The starting design is a 122-residue nanobody modelled against cofilin-1, a small protein that severs actin filaments.

Target sequence: MASGVAVSDGVIKVFNDMKVRKSSTPEEVKKRKKAVLFCLSEDKKNIILEEGKEILVGDVGQTVDDPYTTFVKMLPDKDCRYALYDATYETKESKKEDLVFIFWAPENAPLKSKMIYASSKDAIKKKLTGIKHELQANCYEEVKDRCTLAEKLGGSAVISLEGKPL

Starting binder sequence: EVQLVESGGGLVQPGRSLTLSCAASGFKDSTNLMGWYRQAPGKQRELVALINEDESGSADSVKGRFTISRDNAKNSIYLQMNSLRPEDTALYYCAKQATSYGGRTLNLFAYWGQGTQVTVSS

In silico complex, binder last:
Amino acid sequence: MASGVAVSDGVIKVFNDMKVRKSSTPEEVKKRKKAVLFCLSEDKKNIILEEGKEILVGDVGQTVDDPYTTFVKMLPDKDCRYALYDATYETKESKKEDLVFIFWAPENAPLKSKMIYASSKDAIKKKLTGIKHELQANCYEEVKDRCTLAEKLGGSAVISLEGKPL
Amino acid sequence: EVQLVESGGGLVQPGRSLTLSCAASGFKDSTNLMGWYRQAPGKQRELVALINEDESGSADSVKGRFTISRDNAKNSIYLQMNSLRPEDTALYYCAKQATSYGGRTLNLFAYWGQGTQVTVSS
């Protein structure tokens, strides 16, 4: 690849941990990540986990009332990010849980940042084997609207997201 | 209705130059992000260069060789391609960001041209 930006092993490990639903103790389930952000490293050579930017499954219903609203608040106004969000949603038939890959590219992000993240997106997605859903969002109003994410998860079949009716 | 029409592709020898043009029509906001992508046979589409009202830049794979520019009077962007190499052979697409209804931007790139072929071969 000619880009020079690599995906860190830490990002791949977190994705695999979030995707795997092996038998786990209740304590292990509480420590699973509900949401994480990825960013450029300081030297701009790697996509890495953003320190301090996560929601744990155990936080939901304790310190985090609405995990989707909390997740949206984690997104920076003036820079790009990638994210993984483990969405809990309902259709008329069942309750479902799926990982969503999110590319956050806000209008006020520097052009160089938009270029690096846009050019790296396909490489990181290739490392996230089996991810089924992707959302790209460019403004808070778009991403705050739960219908935006619901459309990617299952369109009109989705009746709630994170316990909130649509 | 937004339309993007690329031109300027062709067959050239390694080391030579080409200029690609993209004429945009029907858009209401000239400050939107625009860019060039390329896709070689059997490969994924790759970002080449971006430009908005204030800034421009090229991807690392072509940095120093390709330069994007804009002529607002003609509603056009250009890709100056110098020191061409066989690996630059691809279909080159112009792309433009959608202007959102109500001030929200819907997609990074929603509008795409049909592409112009660049072939670099001895």

All structures and changes in binding described here come from computation, and none has been confirmed by measurement. Residues are numbered sequentially along each chain, without an antibody numbering scheme.

The binder sits mainly on a helical patch of the target. Its CDR2 residue L50 lies against target L111, K114 and M115, and framework L47 also meets M115. Binder E55 rests on target L111 and hydrogen-bonds to its backbone. In CDR3, L108 contacts target F103, while framework K63 is close to another positive charge, target K112. Each mutant is made from and compared with the parent sequence, meaning the best design so far.

## Mutant 1: I51F

Binder I51, in CDR2, only grazes target L111. With I51F in place, the binder is predicted to roughly match the parent sequence, which stays unchanged. The mutant cannot be placed reliably on the target, so what the larger ring touches is unknown.

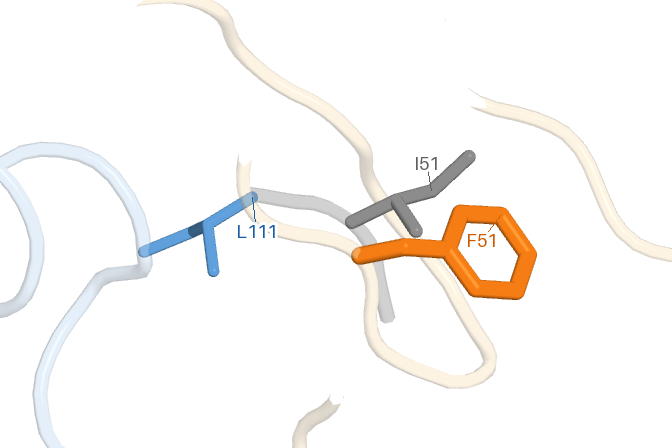
I51F near target L111, with the old side chain in gray, the new one in orange and target residues in blue. Dashes in these pictures mark polar contacts in a single prediction; some don't hold up in repeat predictions, and the text doesn't count them.

## Mutant 2: L50V

L50V shortens the CDR2 leucine that lies against target L111, K114 and M115. In the model, it renders the binder less sticky toward the target, and it is dropped. No dependable pose emerges, but valine may be too short to reach across this patch.

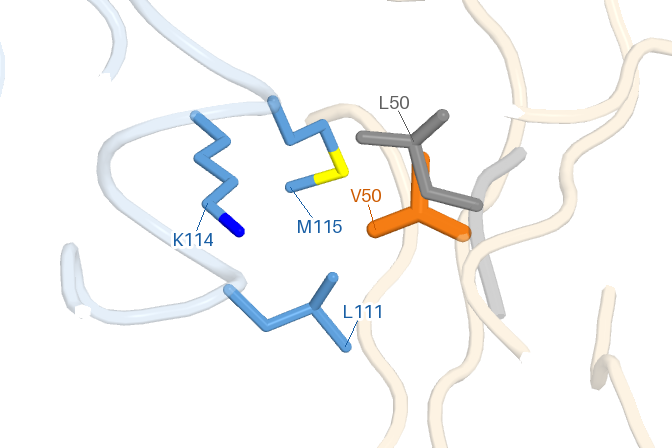
L50V beside target L111, K114 and M115.

## Mutant 3: L50V and N107T

The same shortening of L50 is paired with N107T in CDR3, where asparagine brushes target Q136 and N138. In models of the complex, this mutant binds less favorably than the parent sequence. Its placement is uncertain. L50V alone could account for the loss, so little can be inferred about threonine.

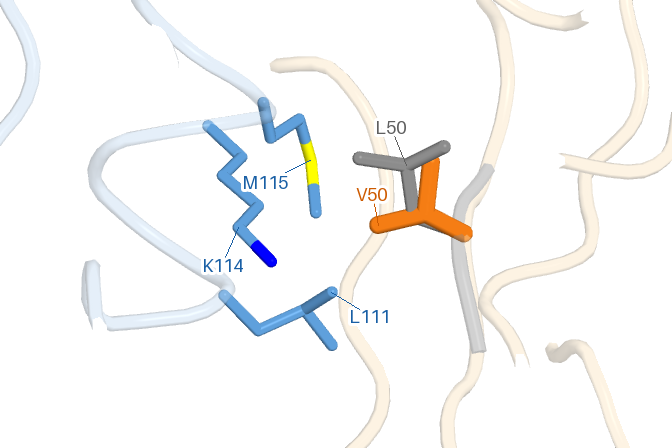
L50V with target L111, K114 and M115, the mutant overlaid on the earlier design's pose.

## Mutant 4: L50E

L50E puts an acid where the binder's leucine meets target L111, K114 and M115. The mutant is predicted to engage the target less strongly than the parent sequence does. Its contacts are unresolved. Although glutamate could pair with a lysine, the cost of burying a charge against leucine and methionine plausibly outweighs that attraction.

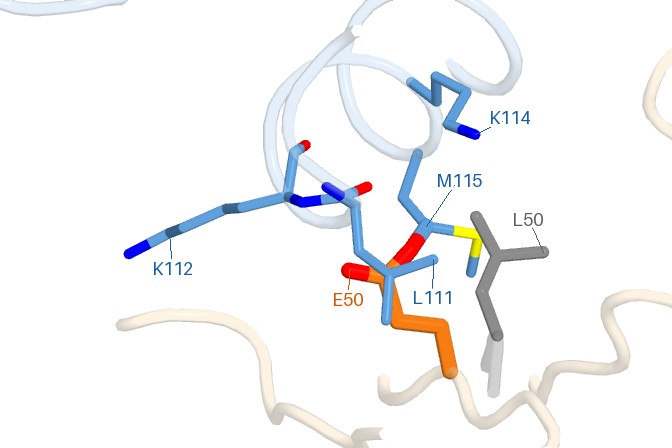
L50E among target L111, K112, K114 and M115.

## Mutant 5: S58T

Binder S58, in CDR2, makes marginal contact with target M115. What S58T does to computed binding is leave it about as is, so serine stays. Threonine touches M115 just as lightly, suggesting that its extra methyl group buries little surface.

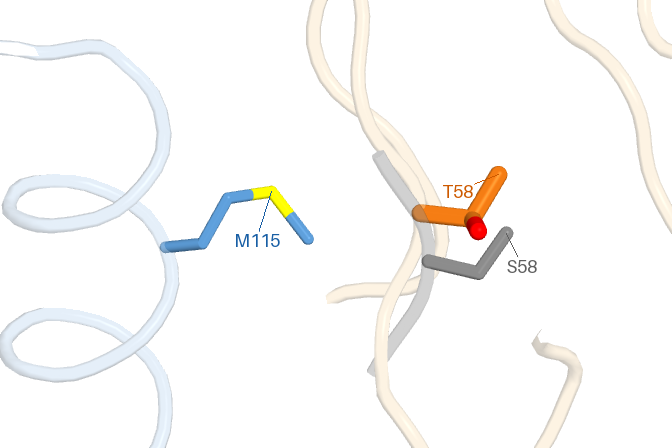
S58T next to target M115.

## Mutant 6: L33F

Binder L33, in CDR1, skims target L111 and K114. Introducing L33F decreases predicted affinity relative to the parent sequence, and leucine is retained. The ring might crowd the edge of the helical patch, though there is no trustworthy pose to check this against.

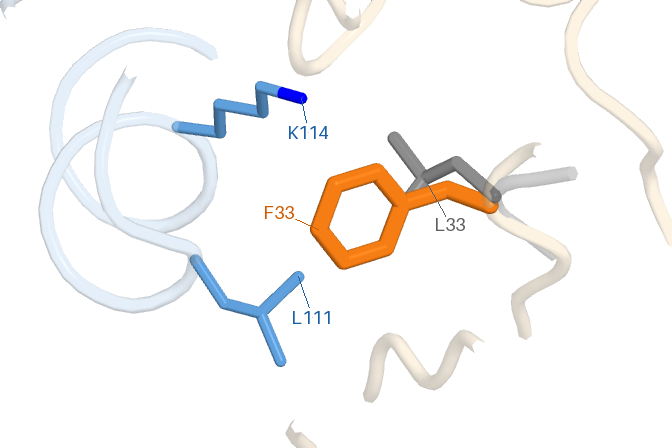
L33F with target L111 and K114, the mutant overlaid on the earlier design's pose.

## Mutant 7: R104G and N107D

Both substitutions fall in CDR3, where R104 has no consistent target partner and N107 brushes target Q136 and N138. With R104G and N107D in place, the binder is predicted to outperform the parent sequence, and both are carried forward.

The G104 backbone now hydrogen-bonds to target E142 and K152, while D107 forms a salt bridge with target K121. Glycine may let the loop bend closer, and aspartate complements the lysine's charge. Either substitution, or both, could supply the gain.

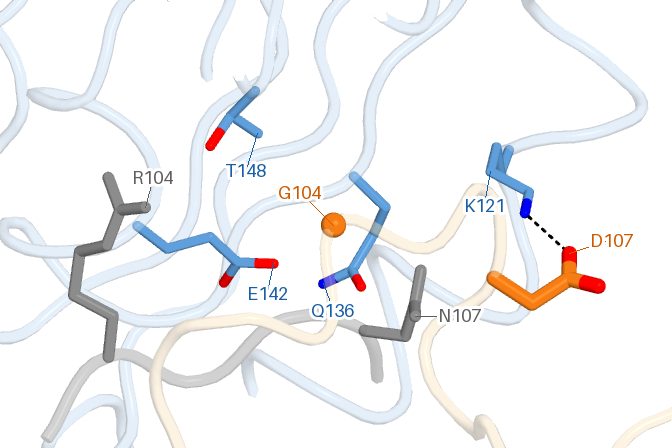
R104G and N107D with target K121, Q136, E142 and T148, the old binder overlaid on the new pose.

## Mutant 8: L50F and Y101S

L50F enlarges the leucine facing target L111, K114 and M115. Y101S removes a CDR3 ring that, in the current parent sequence, rests on target E141 and E142 and hydrogen-bonds to D145. Together they render the modelled binder far less sticky, and neither is kept.

No reliable pose is available. Disturbing two separate patches at once could explain the size of the loss, but the share of each substitution is unknown.

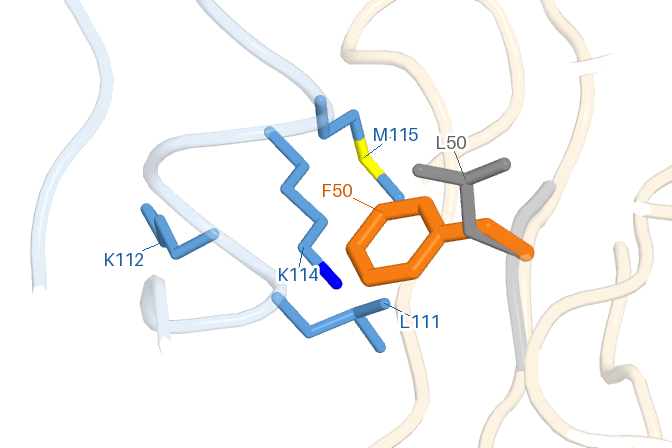
L50F with target L111, K112, K114 and M115, the mutant overlaid on the earlier design's pose.

## Mutant 9: N32V and D107N

N32V alters a CDR1 residue with no stable target contact, and D107N neutralizes the aspartate paired with target K121. In the computed complex, the mutant binds less favorably than the parent sequence. Losing the salt bridge is a reasonable explanation, but the new contacts are uncertain and N32V may also contribute.

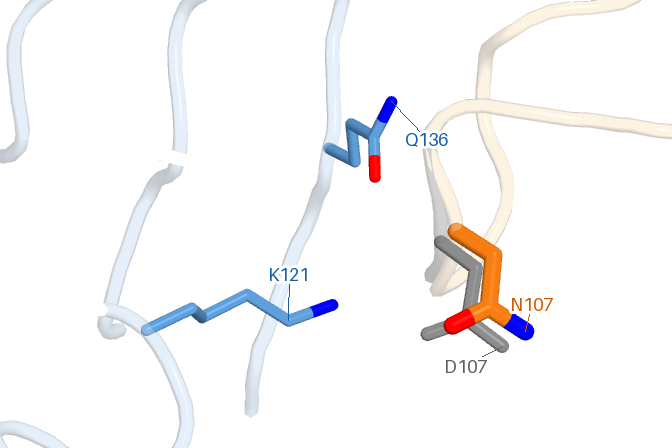
D107N near target K121 and Q136.

## Mutant 10: G103R and L106T

In CDR3, G103 grazes target E142, and L106 leans on target K152. The mutant carrying G103R and L106T is expected to engage the target more strongly than the parent sequence does, and takes its place.

R103 lightly touches target E142, D145, C147 and T148. T106 sits against target E134, and its backbone hydrogen-bonds to target K121. Arginine may suit the nearby acids, and threonine may fit these polar surroundings better than leucine, but their effects cannot be separated.

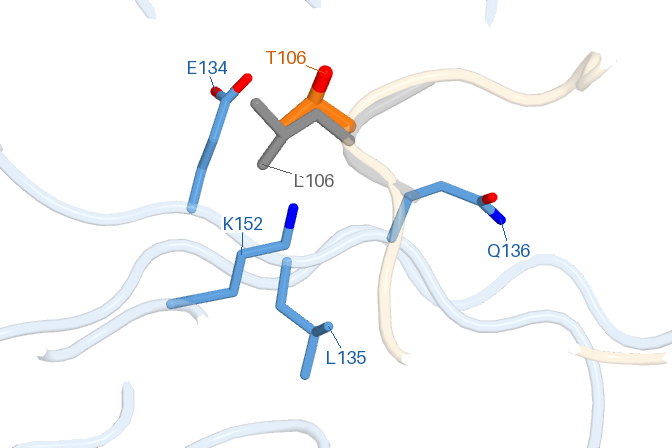
L106T with target E134, L135, Q136 and K152.

## Mutant 11: G57A

Binder G57, in CDR2, is just within reach of target L111 and M115. What G57A does to predicted binding is strengthen it, so alanine joins the parent sequence. It touches the same residues just as faintly, leaving the gain unexplained by contacts. Alanine may steady the backbone by restricting glycine's freedom.

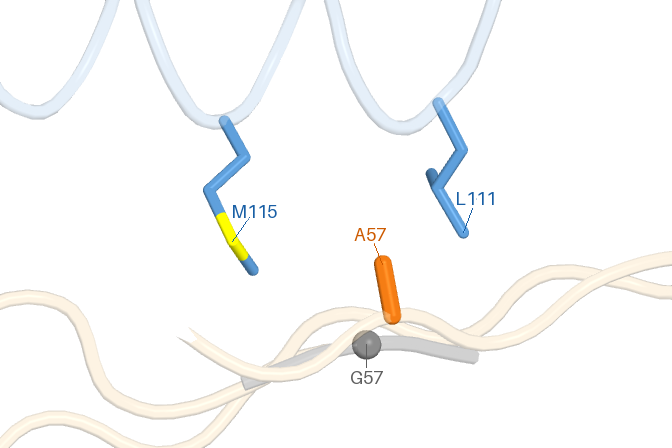
G57A beside target L111 and M115.

## Mutant 12: S58Y

The neighboring binder residue, S58, still only skims target M115. Introducing S58Y increases computed affinity over the parent sequence, and the substitution is kept. Tyrosine itself makes little contact with M115, but binder A57 now settles against target K112. The benefit may be indirect, with the bulky ring shifting CDR2 in a way that threonine, in an earlier background, does not.

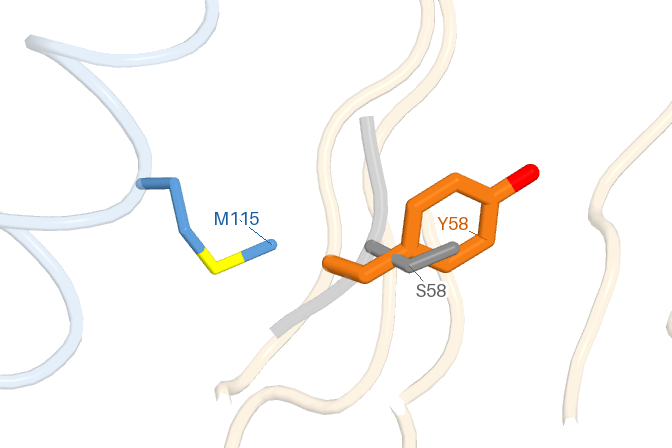
S58Y next to target M115.

## Mutant 13: Y101P

Binder Y101 lies against target E141 and E142 and hydrogen-bonds to D145. With Y101P in place, the binder is predicted to perform about as well as the parent sequence, which keeps tyrosine. Proline contacts target C139 and E142 without the hydrogen bond. That bond appears dispensable, perhaps because new packing or a stiffer loop compensates.

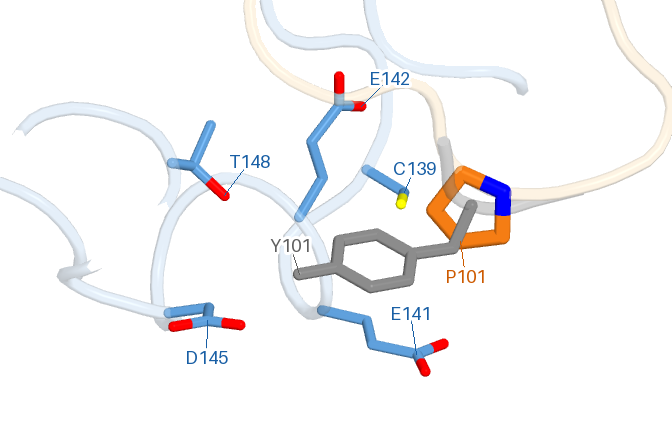
Y101P with target C139, E141, E142, D145 and T148.

## Mutant 14: G102K and D107Y

In CDR3, G102 grazes target E142, while D107 now has only light contact with target K121 and Q136. G102K and D107Y render the binder less sticky than the parent sequence in the model, and both are dropped. Neither new side chain finds a lasting partner. The cost could come from lost flexibility at 102, lost negative charge at 107, or added bulk.

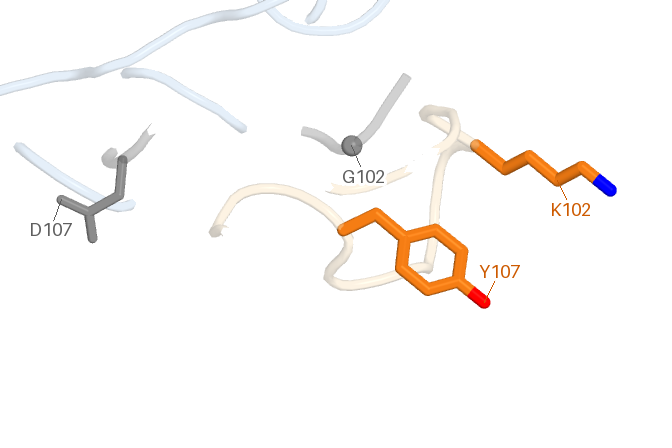
D107Y and G102K, the old binder overlaid on the new pose, with no target residue close enough to draw.

## Mutant 15: D54G and Y101P

D54G removes a CDR2 side chain with no persistent target contact, and Y101P again replaces the ring that meets target E141, E142 and D145. In models of the complex, this mutant binds about as favorably as the parent sequence and is not adopted. P101 rests on target C139, and binder E55 loses its hydrogen bond to the target L111 backbone. That bond, too, seems either minor or compensated.

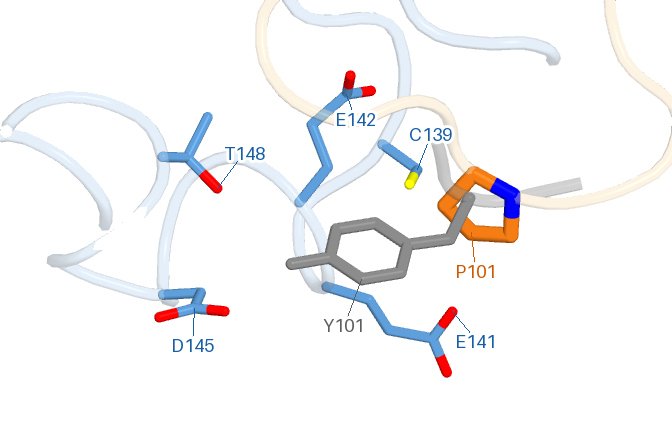
Y101P among target C139, E141, E142, D145 and T148.

## Mutant 16: A57Q and T105Y

Binder A57 nestles against target L111, K112 and M115, while T105 in CDR3 brushes target L135, Q136, E142 and K152. The mutant with A57Q and T105Y is predicted to engage the target about as strongly as the parent sequence, which stands.

Q57 keeps alanine's partners, and Y105 forms a backbone-to-backbone hydrogen bond with target Q136. The bond from binder E55 to target L111 is lost, so gains and losses may cancel.

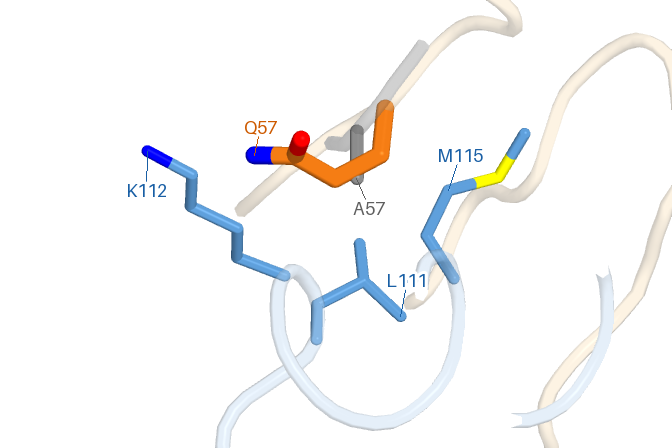
A57Q beside target L111, K112 and M115.

## Mutant 17: Y101M

Y101M puts a flexible, nonpolar chain in place of the tyrosine contacting target E141, E142 and D145. Its computed effect is to leave binding about where it is, and tyrosine stays. Methionine lies against E142. As with proline, some nonpolar contact seems sufficient here without an aromatic ring or hydroxyl.

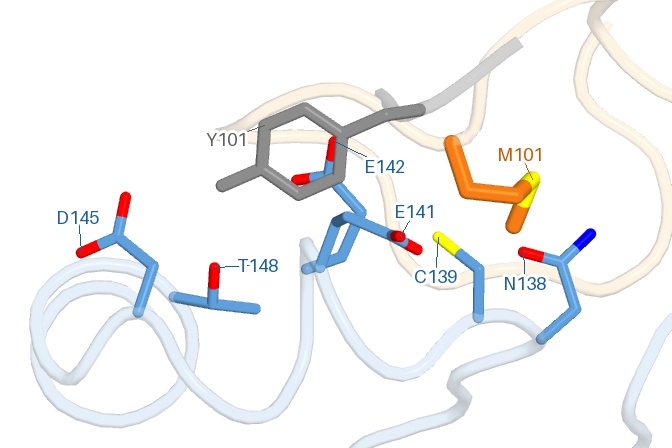
Y101M with target N138, C139, E141, E142, D145 and T148.

## Mutant 18: A59W

Binder A59, in CDR2, makes glancing contact with target M115. Introducing A59W decreases predicted affinity relative to the parent sequence, so alanine is retained. Tryptophan spreads over target S3, G4, M115, I116 and S119, but binder A57 loses its packing against target K112. The large ring may lever CDR2 out of a better fit, even while touching more of the target.

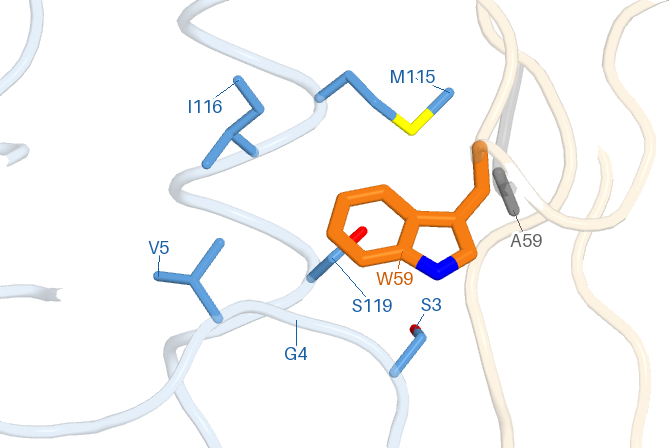
A59W among target S3, G4, V5, M115, I116 and S119.

## The resulting design and what the target favors

The best design is mutant 12, which carries G57A, S58Y, G103R, R104G, L106T and N107D and is predicted to bind far better than the start.

Final binder sequence: EVQLVESGGGLVQPGRSLTLSCAASGFKDSTNLMGWYRQAPGKQRELVALINEDESAYADSVKGRFTISRDNAKNSIYLQMNSLRPEDTALYYCAKQATSYGRGTTDLFAYWGQGTQVTVSS

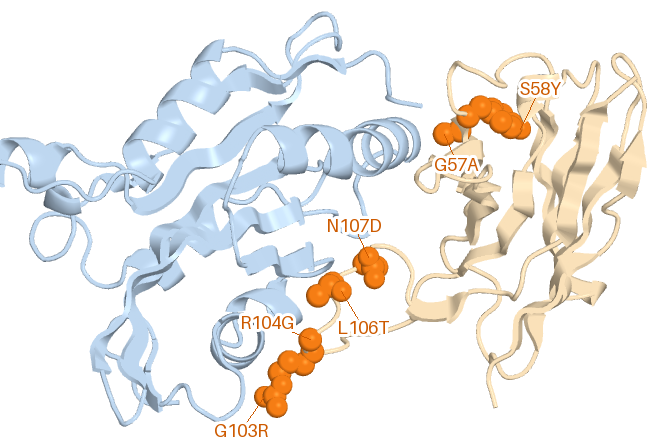
The whole final complex, with the target in pale blue, the binder in pale orange and side chains that differ from the start as orange spheres.

The interface, modelled with moderate confidence, spans two main regions. On the target's L111 to M115 helix, binder L47, L50, N52, E55 and A57 supply the packing. In CDR3, Y101 meets target E141, E142 and D145, and R103 lies against target C147 and T148. The G104 backbone hydrogen-bonds to target K152, which is also T106's packing partner in this model. Framework Q44 adds a hydrogen bond to target K126.

Against the helix, the predictions favor a closely sized, largely nonpolar surface. Leucine is preferred at binder position 50, where valine and glutamate each lose ground and phenylalanine appears only in a much poorer double mutant. They also favor alanine at 57 and tyrosine at 58, and argue against phenylalanine at 33 or tryptophan at 59.

In CDR3, the predictions favor glycine at 104 with aspartate at 107, and arginine at 103 with threonine at 106, each supported as a pair. These suggest a polar loop with an accessible backbone and charges that complement the target's. Position 101 accepts tyrosine, methionine or proline, while serine remains suspect. Replacing D107 is best avoided, since both mutants that do so have weaker predicted binding, although each carries a second substitution and the salt bridge to target K121 does not persist in the final model.